# Antibody Fv variants against a Bacillota heavy metal transporter

The target is a heavy metal transporter from Bacillota: MKTYRCKMTGLDCAACASNLEHEIEKLDGVSDVSISFMTEKFAFSCEESQKEEVMKRIRKVVSKNEPDVEIEEV

The starting Fv, numbered sequentially along each chain, is: VH: EVQLVQSGAEVKKPGSSVKVSCKASGGSFSTAINSWVRQAPGQGLEWMGAINPIFGAINYAQKFQGRVTITADESTSTAYMELSSLRSEDTAVYYCARLERGEDGLQYWGQGTLVTVSS VL: NFMLTQPHSVSESPGKTVTISCTRSSGNIEVYGVQWYQQRPGSAPTTVIYEDNERPSGVPDRFSGSIDSSSNSASLTISGLKTEDEADYYCQSFDLSDDHLIFGGGTKLTVL

In silico complex, binder last:
């Protein structure tokens, strides 16, 4: 398990961030999900070998739930 | 690049209020989170709260909830912190600090404003 | 809420290396990120490390940051110590659920 931090822009409320956290937490192989709309931070943990597939699924969840949100990997 | 200039030192009596200003130059005021951090003499840094001017989102440390009011005026690029019901333990240097949107940590700090509360 | 615990003071000779620890009492430190601030006497703080191990422009590479997940702690390492490094150092992390900033208690570095 490795923790990844991203920049997440386009959120404008804490409730929106909390809902998106909940939706991402439903994904298999993802843990430690944290979103801050105020600081524009997003973090999650997954197995290093699965990171690219997990990120692809995260982007789908985000696109569906918050279409104006953008994720930038660091 | 970004400079934060605070209002001057103040001497206050217990029970009164103080309002400290923090004028920003450079960068975009509306895209930055403005934080207030205080430091009592010989003590560490203590976060008081922050405002994101774009969303008007305000967040206060629990210790200061009910006594602190943080505001921003985008037209003058100035953030304000007002602390009411002052006590002697509120004697401190008050810093404004700025987190640029999408960045980590408080990257720009004002020079500090000494507020002395004496009976 | 959580606490960040730092040693009260550390000292070391010029040219040597010092490490300052910062332990998070709850929540996985890797999730929230750690910043480090330097405060010289009579001055406002300045950022020396952000996001665990990144240096702002102008900060010398003898300043480095790291995370130890097993102890839930961060470290600031200063190599090639100079007398100008004598300062107070604060770690800082987030409670992202509340969007609160929490500072460590600070460490006084003395360069003897």
């Amino acid at each position: 398990m490795k923790t990844y931090r991203c920049k997440m822009t386009g959120l404008d409320c804490a409730a929106c961030a909390s809902n998106l956290e909940h939706e991402i937490e439903k994904l298999d192989g993802v843990s430690d999900v944290s979103i801050s709309f105020m600081t524009e931070k997003f973090a999650f943990s997954c197995e290093e070998s699965q990171k690219e597939e997990v990120m692809k699924r995260i982007r789908k969840v985000v696109s569906k739930n918050e279409p104006d949100v953008e994720i930038e990997e660091v | 690049e970004v400079q934060l200039v605070q209002s001057g030192a103040e001497v206050k009596k217990p029970g009164s209020s103080v309002k400290v200003s923090c004028k920003a130059s450079g960068g975009s005021f509306s895209t930055a989170i403005n934080s207030w951090v205080r430091q009592a003499p010989g003590q560490g840094l203590e976060w008081m709260g922050a405002i994101n001017p774009i969303f008007g989102a305000i967040n206060y440390a629990q210790k200061f909830q009910g006594r602190v009011t943080i505001t921003a005026d985008e037209s003058t690029s100035t953030a304000y912190m007002e602390l009411s019901s002052l006590r002697s333990e509120d004697t401190a240097v008050y810093y404004c600090a700025r987190l640029e949107r999408g960045e980590d940590g408080l990257q720009y700090w004002g020079q500090g404003t000494l507020v002395t509360v004496s009976s | 809420n959580f606490m960040l615990t730092q040693p009260h003071s550390v000292s070391e000779s010029p040219g040597k290396t010092v490490t300052i620890s910062c332990t998070r009492s709850s929540g996985n430190i890797e999730v929230y990120g750690v910043q480090w601030y330097q405060q010289r006497p009579g001055s406002a703080p300045t950022t020396v490390i952000y996001e665990d191990n990144e240096r702002p422009s102008g900060v010398p590479d003898r300043f480095s940051g790291s995370i130890d997940s097993s102890s839930n702690s961060a470290s600031l390492t200063i190599s090639g110590l100079k007398t100008e490094d004598e300062a107070d150092y604060y770690c800082q992390s987030f409670d992202l659920s509340d969007d609160h900033l929490i500072f460590g208690g600070g460490t006084k570095l003395t360069v003897l």

All structures and binding outcomes here come from prediction, and none has been measured.

## Round 1: light F94Y

The binder bearing light F94Y is predicted to perform like the starting design. The mutation adds a hydroxyl to a CDR-L3 ring, but neither version can be placed reliably on the target, so there are no contacts to compare. The starting design stays.

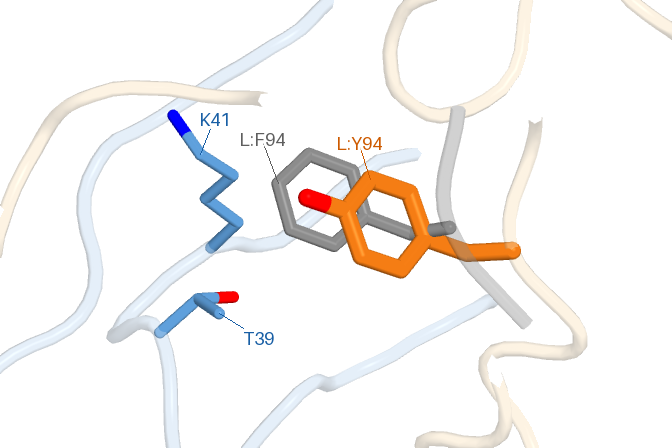
Light F94Y near target T39 and K41, with the old side chain gray, the new one orange and target residues blue. Throughout, dashed lines are the polar contacts of just the one model drawn; the discussion ignores those that don't recur across predictions.

## Round 2: heavy F55Y + heavy N59M + light D99T

Heavy F55Y + heavy N59M + light D99T leaves predicted binding about the same. With these CDR-H2 and CDR-L3 changes, the Fv still has no well-defined position on the target, and none is kept.

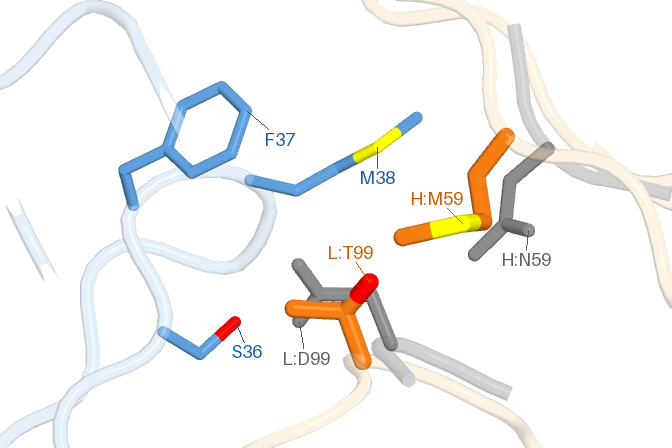
Light D99T and heavy N59M near target S36, F37 and M38.

## Round 3: heavy I33W

With the starting design as the baseline, heavy I33W raises predicted affinity. The complex is now modelled with confidence, with the CDR-H1 tryptophan lying against target F37 and M38. Its broad ring plausibly anchors the Fv on this hydrophobic loop, and the mutation is carried forward.

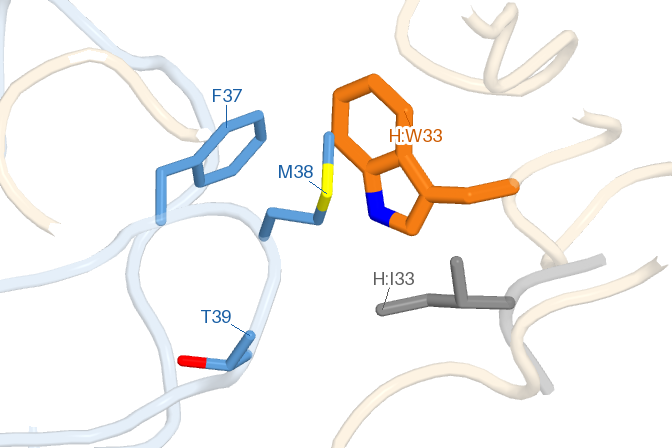
Heavy I33W beside target F37, M38 and T39.

## Round 4: light E30D + light E51L + light D99L

The binder bearing light E30D + light E51L + light D99L is predicted to fall far below the best design so far. Beforehand, the light E30 backbone hydrogen-bonds to target R5, light E51 forms a salt bridge with target K41, and light D99 hydrogen-bonds to target S36 and the backbone of F37 and M38. Leucines cannot replace those side-chain bonds, which may explain why the variant has no reliable placement. It is dropped.

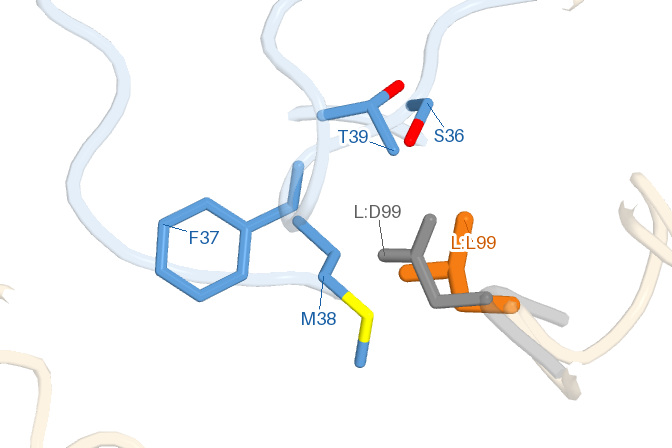
Light D99L, overlaid on the earlier pose, with target S36, F37, M38 and T39.

## Round 5: heavy W33V + light L96R

Heavy W33V + light L96R leaves the Fv a weaker predicted binder and is not kept. Valine removes the ring that covers target F37 and M38, while arginine puts a long, charged side chain where leucine meets target S34 and S36. The pose becomes uncertain, and either change could be responsible.

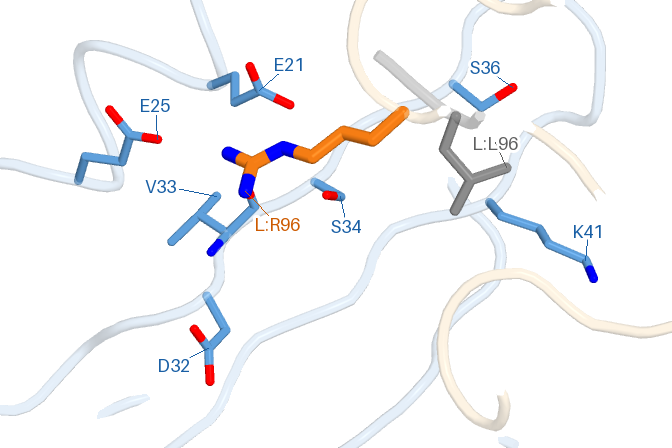
Light L96R, overlaid on the earlier pose, with target residues including E21, S34 and S36.

## Round 6: light F94Y + light L96Y

Against the best design so far, light F94Y + light L96Y raises predicted affinity. Light Y94 keeps the contact with target T39 and adds M38. Light Y96 only grazes target E21 and S34, where leucine rested against S34 and S36. Elsewhere, light N28 gains hydrogen bonds to target T3 and D32, and light L101 reaches target M38, suggesting a wider resettling. Both mutations are kept, with their shares unresolved.

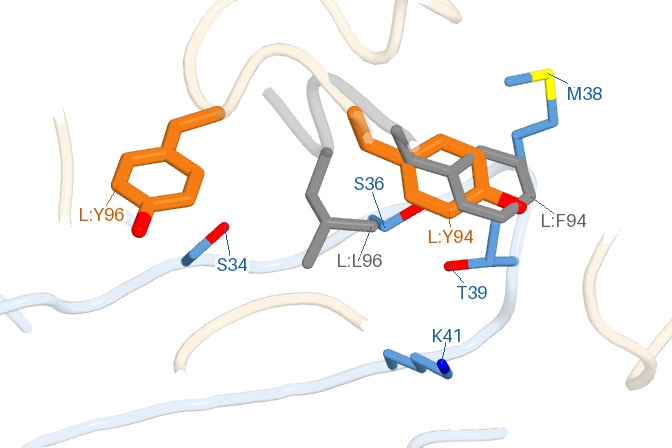
Light L96Y and light F94Y with target S34, S36, M38, T39 and K41.

## Round 7: heavy F55Y + light E30L + light G33P

The binder bearing heavy F55Y + light E30L + light G33P is predicted to outperform the best design so far. Light P33 sits against target R5, which glycine only brushed, and may also stiffen CDR-L1. Light L30 preserves the contact with target T3 and the backbone hydrogen bond to R5. Heavy Y55 keeps target F37 but loses D12, and light Y94 loses target M38. All three mutations go forward together.

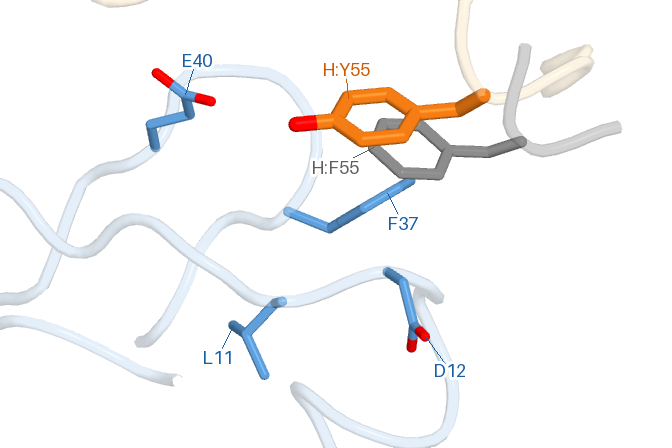
Heavy F55Y among target L11, D12, F37 and E40.

## Round 8: heavy Y55F

Heavy Y55F leaves the Fv a stronger predicted binder and is kept. Without the hydroxyl, the ring regains target D12 while staying on F37. This suggests that the hydroxyl fits poorly here and that the previous gain came from the light-chain changes.

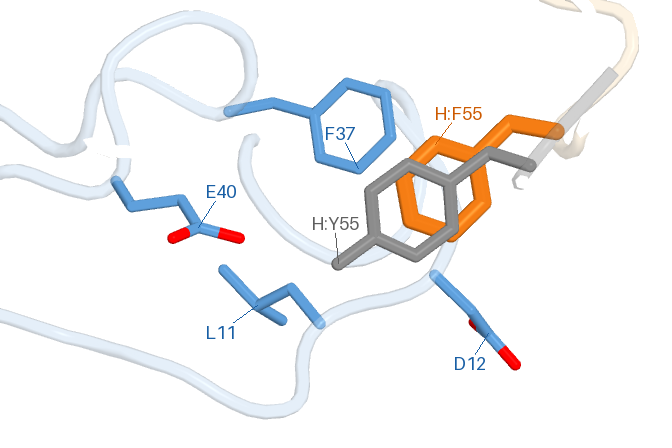
Heavy Y55F among target L11, D12, F37 and E40.

## Round 9: light P33F + light Y96L

Relative to the best design so far, light P33F + light Y96L sharply lowers predicted affinity. Light F33 touches target K41 as well as R5, but light L96 loses target S34 and finds no stable partner. Target M38 also loses its backbone hydrogen bond from heavy W33 and its contact with light L101, so the pair may shift the Fv on that loop. Neither is kept.

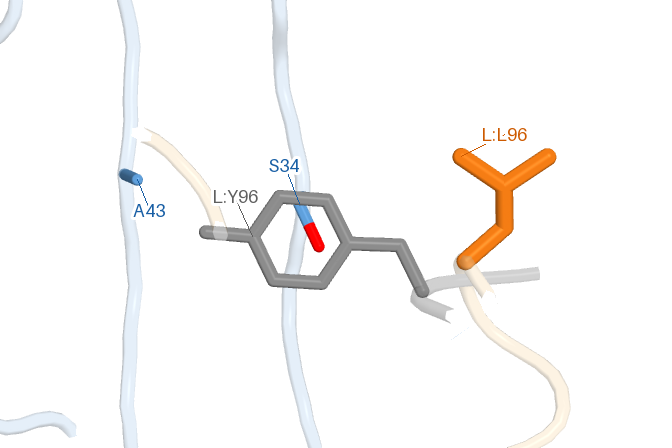
Light Y96L near target S34 and A43.

## Round 10: heavy D104Y

The binder bearing heavy D104Y is predicted to underperform the best design so far by a wide margin. In CDR-H3, a salt bridge to target K41 gives way to simple packing. Light E51 loses its own bridge to that lysine, and light L101 leaves target M38. An uncharged ring seems a poor substitute for charge pairing, and aspartate stays.

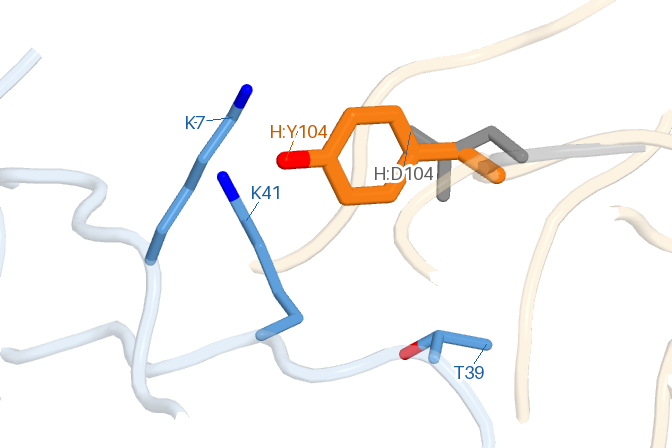
Heavy D104Y with target K7, T39 and K41.

## Round 11: heavy E103L + light L30D + light D52Y

Heavy E103L + light L30D + light D52Y leaves a far weaker predicted binder, which is discarded. Heavy E103 only skims target T39, whereas light L30 contacts target T3 and R5, and light D52 forms a salt bridge with R5. The light-chain changes thus look the likelier causes, but the variant's placement is too uncertain to tell.

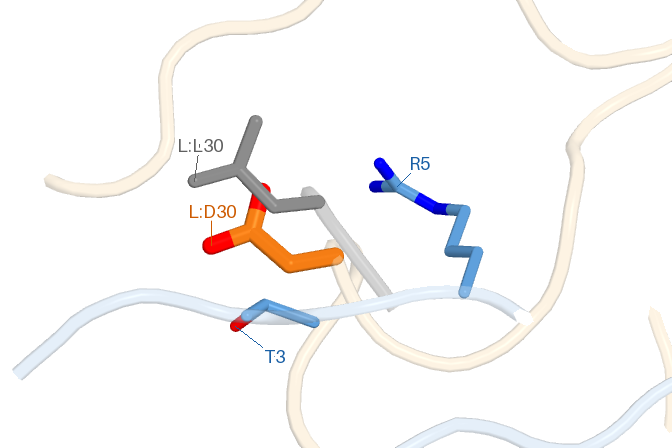
Light L30D near target T3 and R5.

## Round 12: light L30E

With the best design so far as the baseline, light L30E greatly lowers predicted affinity. Glutamate keeps leucine's contacts with target T3 and R5 and adds a hydrogen bond to T3, while the heavy G102 backbone gains one to target E40. The contacts do not explain the loss, though partly burying a charge could be costly. Leucine stays.

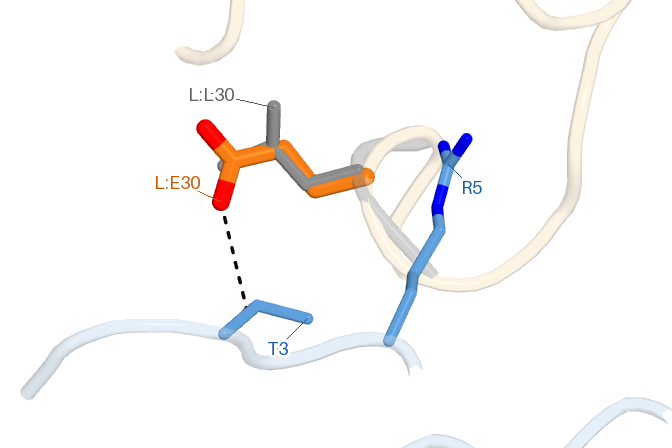
Light L30E near target T3 and R5.

## Round 13: light Y96L

The binder bearing light Y96L is predicted to trail far behind the best design so far. Leucine touches target S36 as well as S34, and heavy N59 and light Y32 gain contacts. However, heavy L99 loses target M38, light V31 loses target D32, and the salt bridge from light E51 to target K41 breaks. These losses may outweigh the gains, and tyrosine stays.

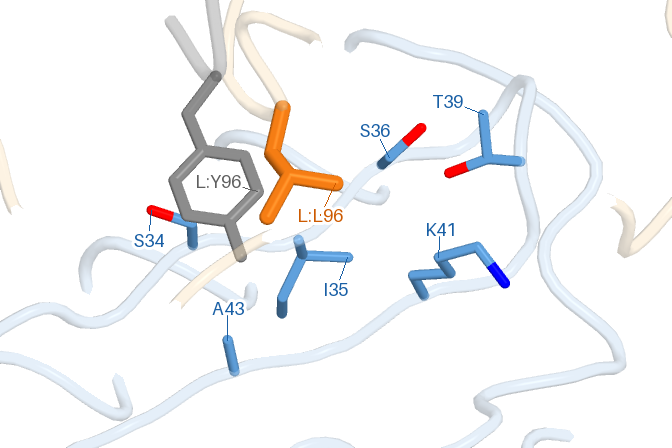
Light Y96L with target residues including S34, S36 and K41.

## Round 14: light L30E + light V31R + light L101A

Light L30E + light V31R + light L101A leaves predicted binding much weaker and is dropped. Besides repeating the unfavorable glutamate, it puts a bulky arginine where valine fits against target D32 and A43, and shortens a side chain that touches target M38. No dependable pose emerges, and the effects cannot be separated.

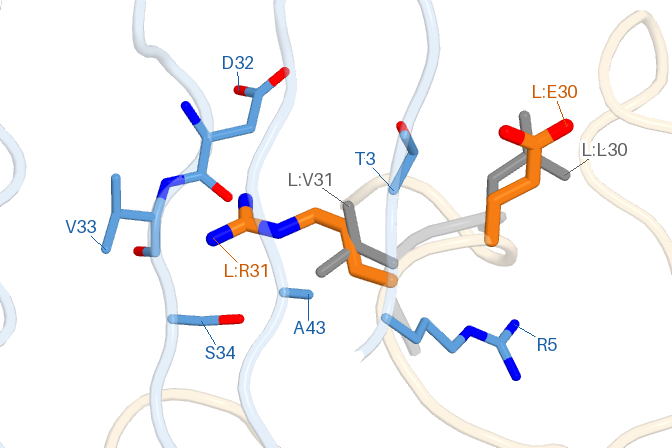
Light V31R and light L30E with target residues including T3, R5, D32 and A43.

## Round 15: light V31Y + light D52E

Compared with the best design so far, light V31Y + light D52E steeply lowers predicted affinity. Tyrosine may crowd valine's site at target D32 and A43, and the longer glutamate may misalign the salt bridge to target R5. The variant cannot be positioned well enough to check either idea, and it is set aside.

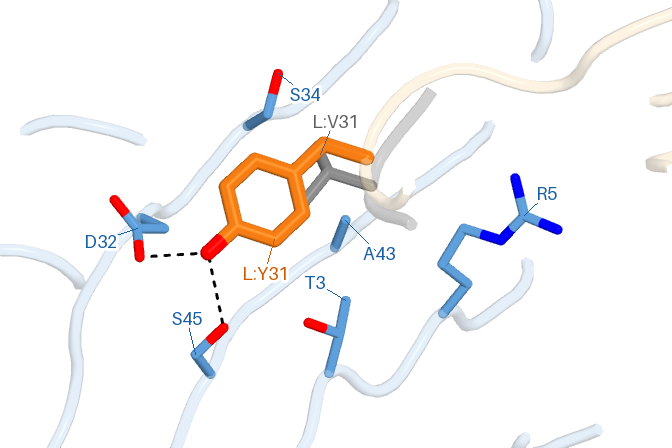
Light V31Y with target residues including R5, D32 and A43.

## Round 16: light V31Y + light D99F

The binder bearing light V31Y + light D99F is predicted to do far worse than the best design so far. A ring again replaces the compact valine, and phenylalanine cannot make aspartate's hydrogen bonds to target S36, F37 and M38. Either could account for the now uncertain pose, and neither is kept.

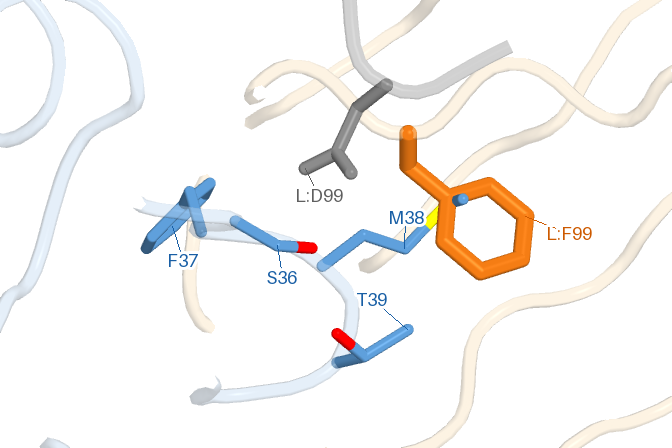
Light D99F, overlaid on the earlier pose, with target S36, F37, M38 and T39.

## Round 17: heavy W33I + light Y96L

Heavy W33I + light Y96L leaves the Fv a stronger predicted binder, and both are kept. Heavy I33 gives up target F37 and the hydrogen bond to the M38 backbone, resting against M38 and T39, while heavy N52 now bonds to that backbone. Light L96 adds target S36 to S34. Heavy F55 trades target D12 for E40, and heavy L99 and light V31 lose target M38 and D32, respectively.

Since light Y96L alone is strongly unfavorable, the positions appear coupled. The smaller heavy-chain residue may allow a seating that suits leucine.

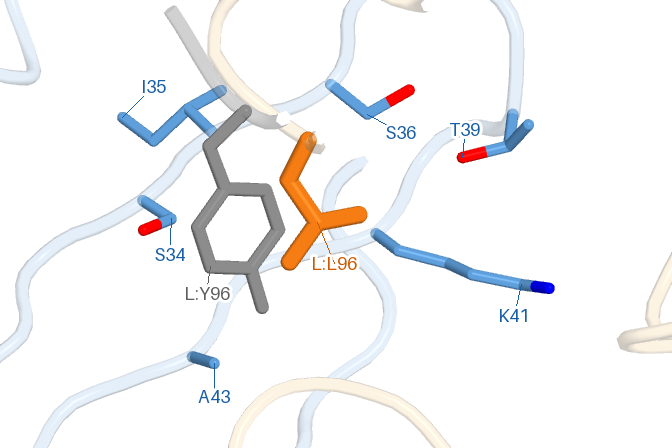
Light Y96L with target residues including S34, S36 and T39.

## Round 18: light D99W

Against the best design so far, light D99W greatly lowers predicted affinity. Tryptophan hydrogen-bonds to target S34 and lies against S34, S36 and K41, but forfeits aspartate's bonds to S36 and the F37 and M38 backbone. Light Y32 also loses its hydrogen bond to target K41, and light Y94 leaves target T39. The new contacts apparently cannot replace this network, so aspartate stays.

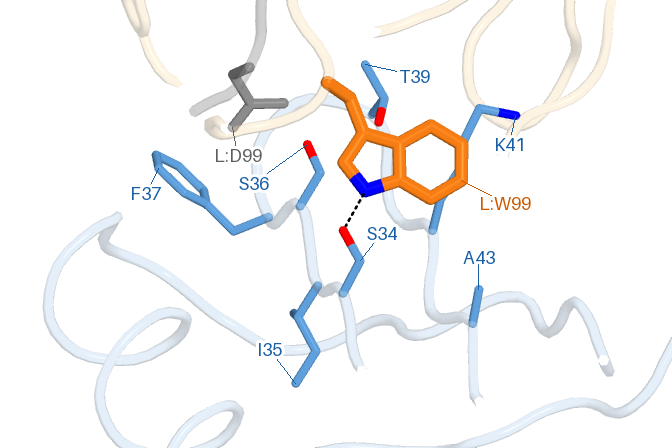
Light D99W with target residues including S34, S36, F37 and K41.

## The resulting design: light E30L + light G33P + light F94Y

The best design overall comes from round 17: VH: EVQLVQSGAEVKKPGSSVKVSCKASGGSFSTAINSWVRQAPGQGLEWMGAINPIFGAINYAQKFQGRVTITADESTSTAYMELSSLRSEDTAVYYCARLERGEDGLQYWGQGTLVTVSS VL: NFMLTQPHSVSESPGKTVTISCTRSSGNILVYPVQWYQQRPGSAPTTVIYEDNERPSGVPDRFSGSIDSSSNSASLTISGLKTEDEADYYCQSYDLSDDHLIFGGGTKLTVL

It has a confidently modelled interface and is predicted to bind far better than the start, from which it differs only by light E30L + light G33P + light F94Y.

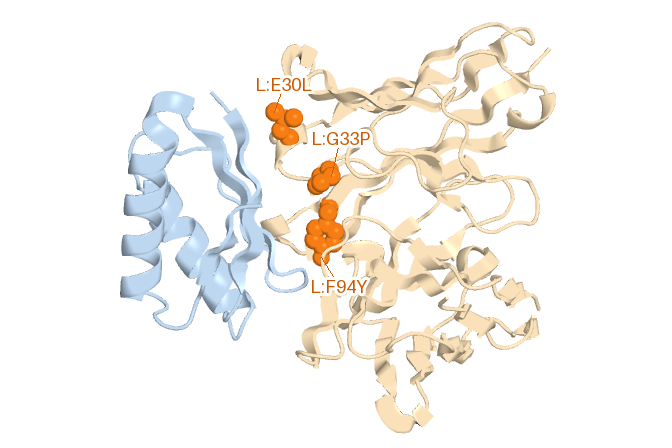
The final complex, with the target pale blue, the binder pale orange and side chains that differ from the start as orange spheres.

## What the predictions favor

Along target S36 to T39, the predictions favor a short hydrogen-bond acceptor surrounded by packing side chains. Light D99 bonds to target S36 and the loop backbone, which heavy N52 also engages. Heavy I33, heavy F55, heavy A57 and light Y94 cover target F37, M38 and T39. Heavy 33 and light 96 are best chosen together: tryptophan does better with tyrosine than with leucine, but isoleucine with leucine ranks highest.

On the neighboring strands, they favor complementary charges: heavy D104 for target K41, alongside light D52 for target R5 and heavy R101 for target E40, though only the first is tested alone. CDR-L1 is favored with nonpolar light L30, V31 and P33 against target T3, A43 and R5, while light N28 hydrogen-bonds to target T3 and D32.

The predictions argue against glutamate at light 30, tyrosine at heavy 55 or 104, and tryptophan at light 99. Other hydrophobic residues at light 99 and bulky ones at light 31 also look unfavorable, although that evidence comes only from combined mutations.